Nanobody edits against a four helix bundle protein from Algoriphagus

The target is the Algoriphagus four helix bundle protein, or possibly one domain of it: MKEQLKLRCKVFALSVIEMTEGLARKNATFPICNQIIRSSTSIGANYRAALRARSKAEFLSKLGIVEEEADETLYWLELIKDSGLGEASVIDPIWKECNELLSIFIATIKTSKENQKSSRNPINKSNT

The starting nanobody, numbered sequentially along its chain, is: DVQLQASGGGSVQAGGSLRLSCVASQNISDFYYLGWYRQVPGSQRERVALIEKDVAIYAGSVEGRFTISRDNAKNSIYLQMNNLKPEDSAVYYCRAFGGRNYWGQGTQVTVSS

In silico complex, binder last:
């Protein structure tokens, strides 16, 4: 349901904001925090924009941005963990949730493109 | 400061049901999010369910089996757990968020095959 996914994206962004408060304070911390806060909050912001789209083309364009921001957020999480700025026990659950959101958006884009062309049932796929 | 008291855990056979309760020391209507999380020793705490107003989200592994609810009059948050599986065995923690996170002390759920 669209309302559930909106809430899930917002809760995800809040978990990232909370995580950044616990990071080791090193030279790289501030620049990486700026990047991940921007990308993680953009997931929900652009999903909300997609829901207000006036055409299917606009909807798909906005969802493409959501996909990019989710993938970028995965990258920042990997850097935070691999650099030692954050602990794996804190980062791994956030990474897993972000990857699940990414999988949902990829599937949503695929389903929307297939519905635009025909009534055939799309192949649904979720990643872990 | 806000206190959350979790209860309702216990042992049950697979396929059974349990209802978890969490009582807050202040009005739960003051919180933006209410939720249940679970943790197996040696693993990360994972979100099981979370509710904002009337919208709830669930972990995929529990969707269709678990239901989060709230009773503002009793300052209580509930988790109804149906069709329980051994994989659901964990310590369950309630959470309330309203600018800060508040966590309950946890209640153990054990599901035997």

Nothing here is measured in the lab; all structures and binding effects are computational predictions.

If we introduce Glu52→Pro in the nanobody's CDR2, predicted binding is much looser, with no dependable docked arrangement. Glu52 lies against target Leu7 and forms a salt bridge with target Lys10. Proline cannot pair with that lysine and restricts the backbone, and either could matter.

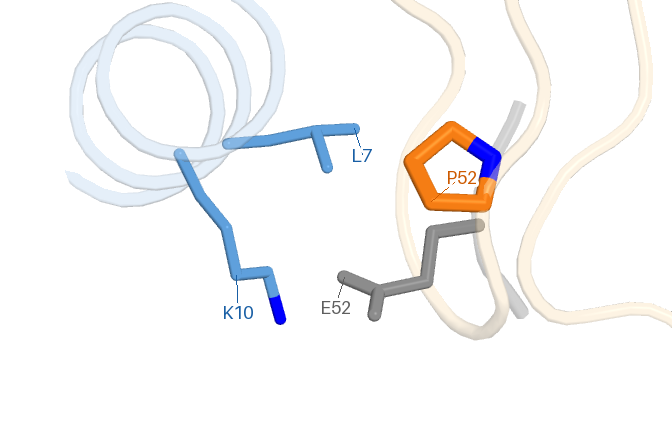
Glu52→Pro overlaid on the parent pose near target Leu7 and Lys10, with the old side chain gray, the new one orange and target residues blue. These views use one predicted model apiece and draw its polar contacts as dashes; the description keeps to bonds found in a majority of the models.

Combining Tyr33→His in CDR1 with Asn101→Ser in CDR3 leaves the modelled complex about as stable as before. Tyr33 rests on target Leu7, Lys10 and Leu14, while the smaller histidine only grazes these and Val11. Serine just brushes target Glu18, where asparagine makes a hydrogen bond. These lighter contacts bring no net gain, so the parent sequence stays.

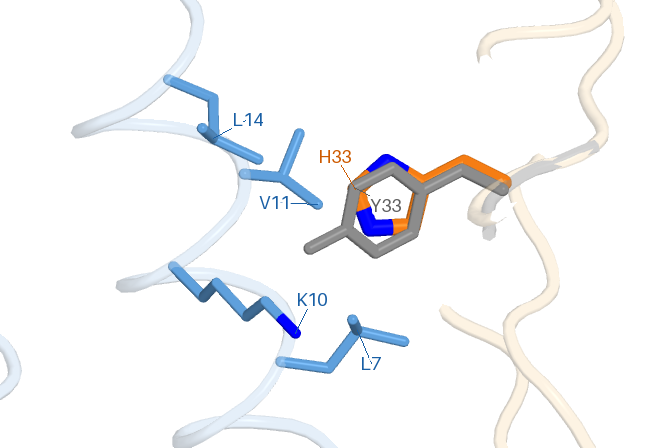
Tyr33→His beside target Leu7, Lys10, Val11 and Leu14.

With Val55→Trp in CDR2, predicted engagement falls far below the parent sequence. Valine nestles against target Glu3, Gln4 and Leu7, but the variant finds no convincing fit. The large indole ring may not have room.

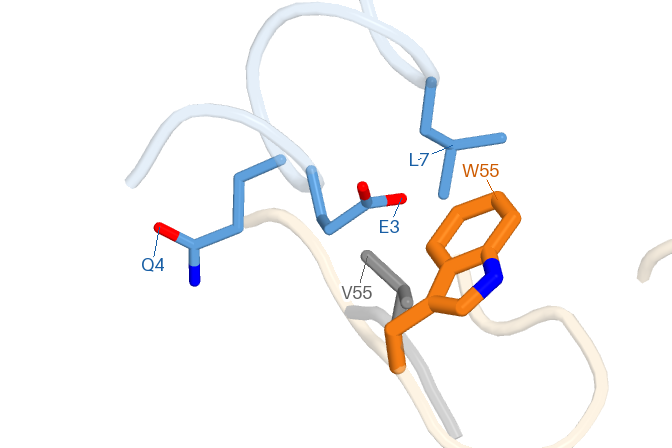
Val55→Trp overlaid on the parent pose near target Glu3, Gln4 and Leu7.

If we introduce Ile57→Asp in CDR2 together with Arg95→Lys in CDR3, we see much looser predicted binding and no reliable placement. Ile57 covers target Gln4, Leu7 and Arg8, whereas Arg95 hardly reaches target Glu18. Putting a charge against the leucine is a plausible cost, but this variant cannot separate the two edits.

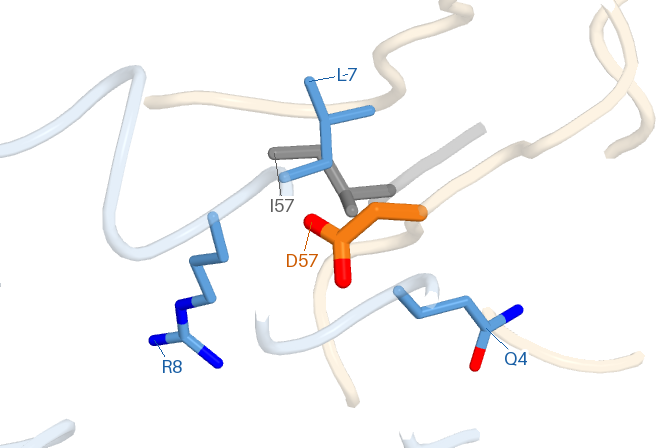
Ile57→Asp beside target Gln4, Leu7 and Arg8.

The Val55→Ala edit strongly destabilizes the predicted complex, leaving its geometry uncertain. A lone methyl group probably cannot fill valine's place against target Glu3, Gln4 and Leu7. Alongside the tryptophan result, this suggests a narrow size preference.

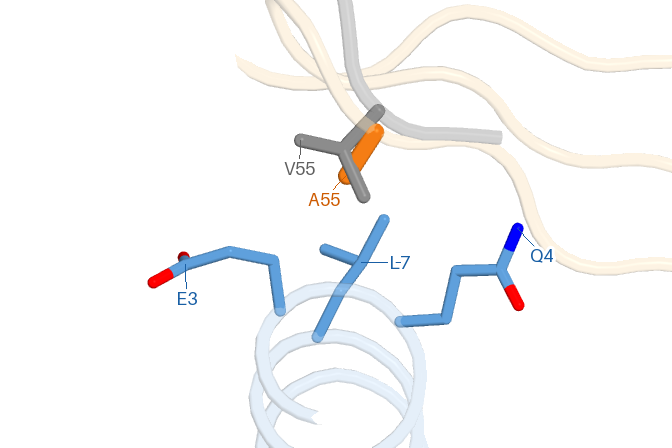
Val55→Ala beside target Glu3, Gln4 and Leu7.

With Ser29→Asp and Tyr32→Val, both in CDR1, predicted engagement improves, and this variant becomes the parent sequence. Position 29 has no persistent target contact before or after, and position 32 goes from none to a faint touch on target Lys10. The clearer changes lie elsewhere: nanobody Tyr33 gains packing on target Val11 and loses it on Leu14, and nanobody Arg95 forms a salt bridge with target Glu18. The pair may help indirectly by reseating the loops, though neither edit can be credited alone.

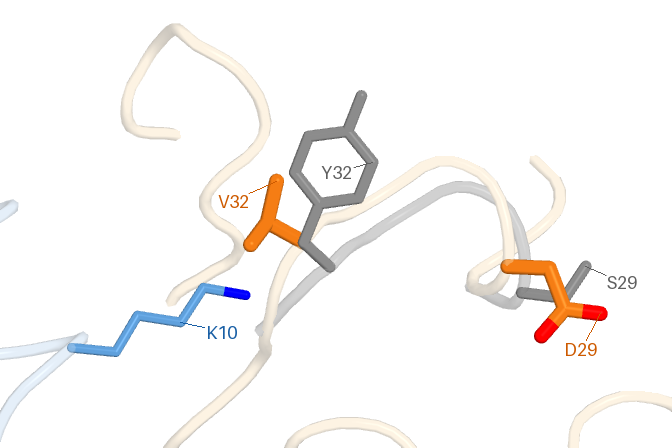
Tyr32→Val and Ser29→Asp, shown with target Lys10.

If we introduce Glu52→Trp, predicted binding loosens sharply and no clear pose emerges. Tryptophan offers hydrophobic surface for target Leu7, but it is bulky and gives up the salt bridge to target Lys10. As with proline, the missing carboxylate is a likely factor.

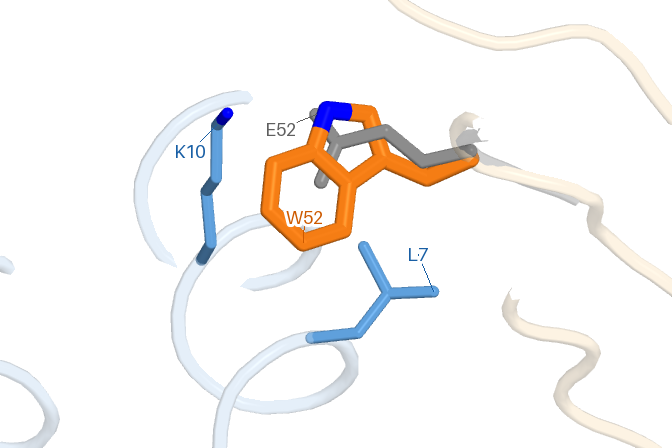
Glu52→Trp overlaid on the parent pose near target Leu7 and Lys10.

Making Val55→Tyr greatly destabilizes the modelled complex, which has no trustworthy arrangement. Like tryptophan, tyrosine replaces a compact, branched side chain with a broad ring, probably a poor match for the surface formed by target Glu3, Gln4 and Leu7.

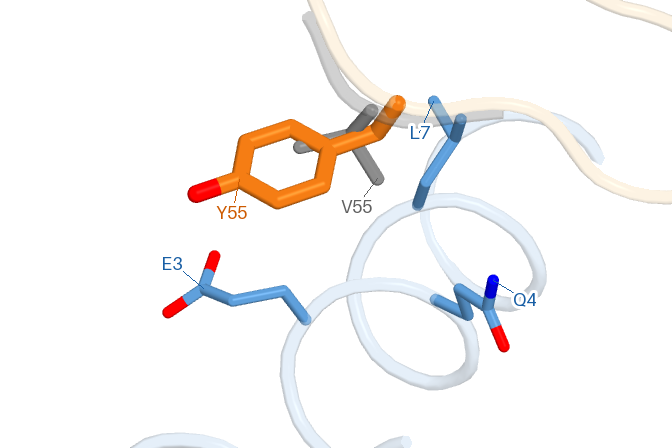
Val55→Tyr beside target Glu3, Gln4 and Leu7.

With Asn101→Ser alone, predicted engagement rises above the parent sequence, and the edit is carried forward. Asparagine hydrogen-bonds to target Glu18; serine keeps such a bond and adds one involving the backbone. The shorter side chain may let the loop approach the carboxylate more closely. Meanwhile, target Leu7 gains packing from nanobody Leu50 and loses it from Ile57.

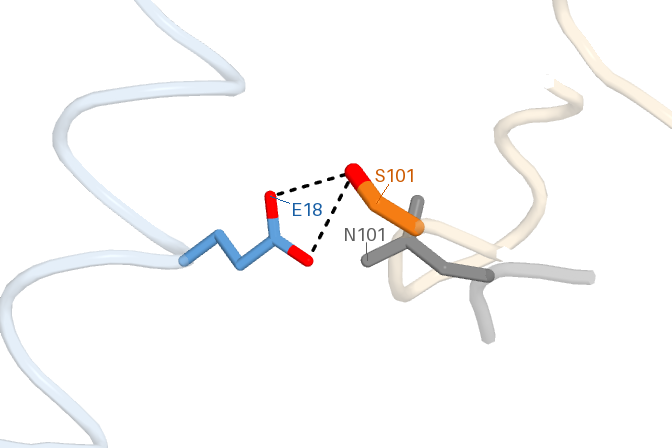
Asn101→Ser beside target Glu18.

If we now introduce Tyr33→His, we see tighter predicted binding, and this becomes the parent sequence. Both rings sit against target Val11, so the contacts do not explain the gain. His33 and Ser101 together make no difference in the starting nanobody, yet each helps when added in turn after Asp29 and Val32. Their value apparently depends on the surrounding CDR1 sequence.

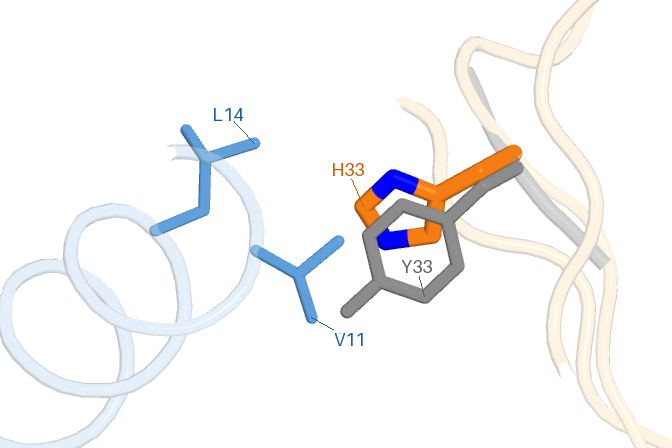
Tyr33→His beside target Val11 and Leu14.

The Ser101→Asp edit heavily destabilizes the predicted complex. Serine's hydrogen bonds to target Glu18 give way to two negative charges close together, which likely repel. Nanobody His33 also loses its packing on target Val11, and a new contact between framework Gln44 and target Ser89 does not compensate.

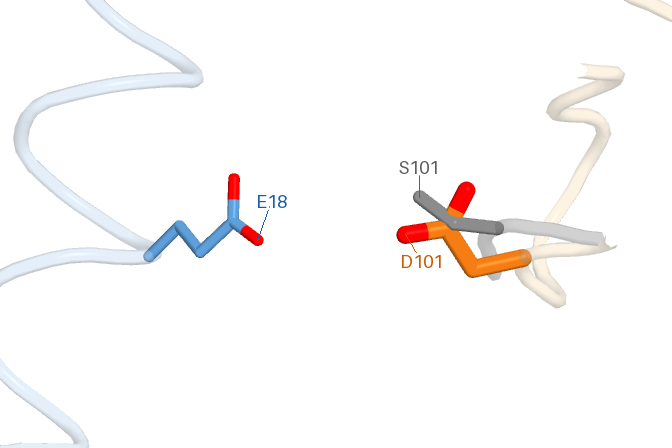
Ser101→Asp near target Glu18, with the parent nanobody overlaid on the new pose.

With Phe97→Lys in CDR3, predicted engagement is greatly reduced. Phenylalanine lies on target Leu14, while lysine instead makes a salt bridge with target Glu18. In the nanobody, Ser101 loses its backbone hydrogen bond to that glutamate and His33 comes off target Val11, although Gln44 picks up target Ser89. The new ion pair seems a poor trade for hydrophobic packing and the neighboring contacts.

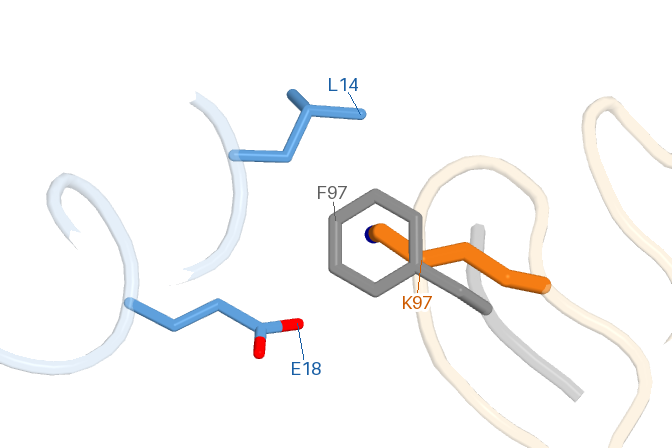
Phe97→Lys beside target Leu14 and Glu18.

If we introduce Ser101→Pro, predicted binding is looser. Proline still rests against target Glu18, but it has neither a hydroxyl nor a backbone NH to donate, and serine's hydrogen bonds disappear. Nanobody His33 and Phe97 also lose their packing on target Val11 and Leu14, respectively, suggesting that the disturbance spreads.

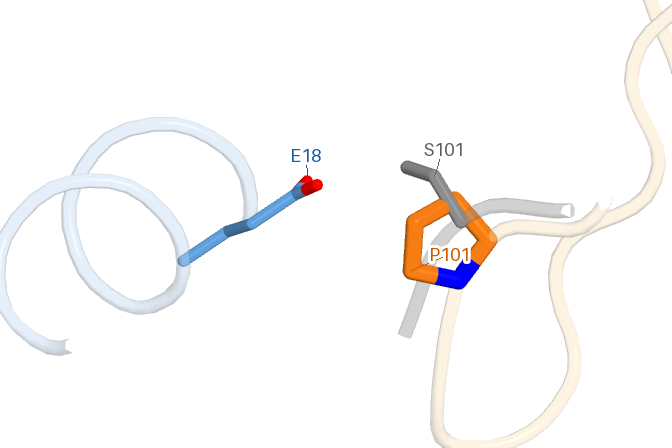
Ser101→Pro beside target Glu18.

Making Ala56→Leu in CDR2 destabilizes the modelled complex. Either side chain only skims target Gln4, so the added bulk earns no further contact. The contacts leave the loss itself unexplained.

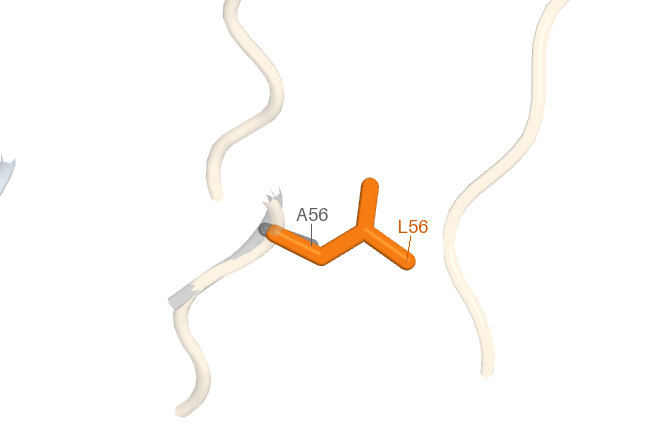
Ala56→Leu, with no target residue close enough to be drawn.

With Glu52→Gly, predicted engagement drops steeply and the nanobody has no well-defined placement. Glycine removes both the packing on target Leu7 and the charge facing target Lys10. Since rigid, bulky and minimal replacements all fare badly, the likeliest common cause is the loss of glutamate's own interactions.

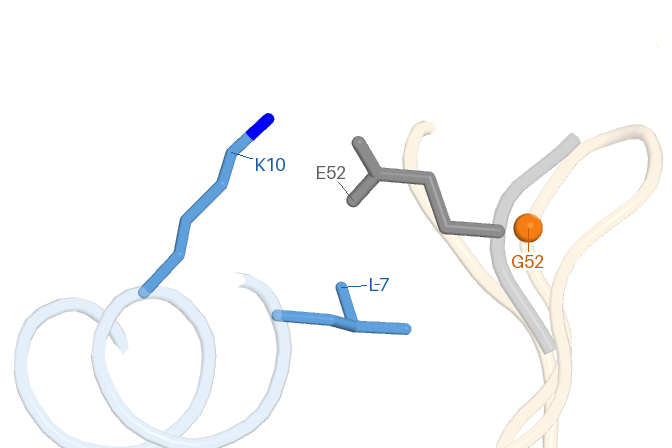
Glu52→Gly overlaid on the parent pose near target Leu7 and Lys10.

If we introduce Arg95→Ile, predicted binding holds about steady, and the parent sequence is retained. The salt bridge to target Glu18 goes, isoleucine makes no lasting target contact, and nanobody Leu50 loses its packing on target Leu7. That salt bridge therefore appears dispensable in this background.

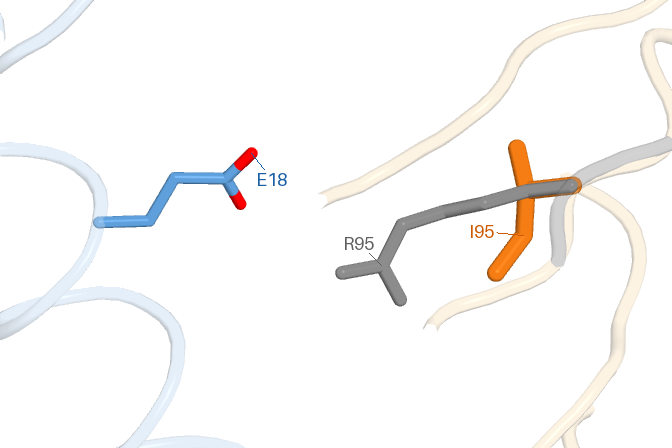
Arg95→Ile shown with target Glu18.

The best design overall carries Ser29→Asp, Tyr32→Val, Tyr33→His and Asn101→Ser. It is predicted to bind far better than the start, with moderate confidence in the modelled interface.

Its sequence is: DVQLQASGGGSVQAGGSLRLSCVASQNIDDFVHLGWYRQVPGSQRERVALIEKDVAIYAGSVEGRFTISRDNAKNSIYLQMNNLKPEDSAVYYCRAFGGRSYWGQGTQVTVSS

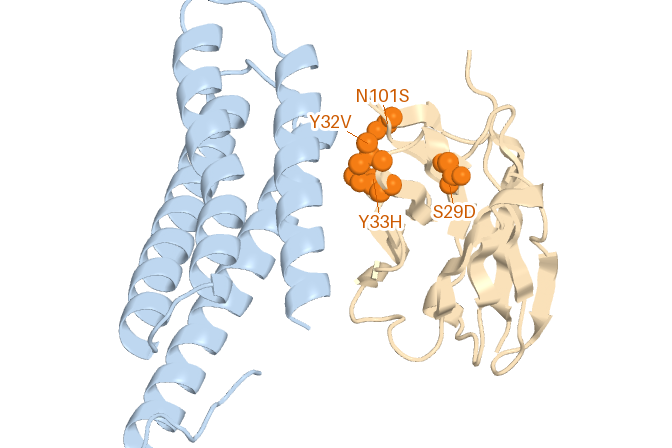
The whole final complex, with the target pale blue, the nanobody pale orange and side chains that differ from the start as orange spheres.

For this target, the predictions favor closely fitted cover over the helical strip of Leu7, Val11 and Leu14, with polar partners alongside. In the nanobody's CDR2, keep Glu52 to pair with target Lys10, and compact, branched Val55 against target Glu3, Gln4 and Leu7. Leu50 and Ile57 complete the hydrophobic cover, though neither is tested alone. Nanobody Phe97 suits target Leu14, and His33 is preferred over tyrosine at target Val11 once Asp29 and Val32 are present. Facing target Glu18, position 101 does best with serine, a small, neutral hydrogen-bond donor, while the Arg95 salt bridge looks optional. The framework also takes part through two untested positions: Gln44 lies on target Pro93, and Arg47 pairs with target Glu97 despite sitting near the like-charged target Arg8.

The predictions argue against removing the acid at nanobody position 52, using alanine or an aromatic ring at 55, enlarging 56 to leucine, placing an acid or proline at 101, or trading the ring at 97 for a positive charge.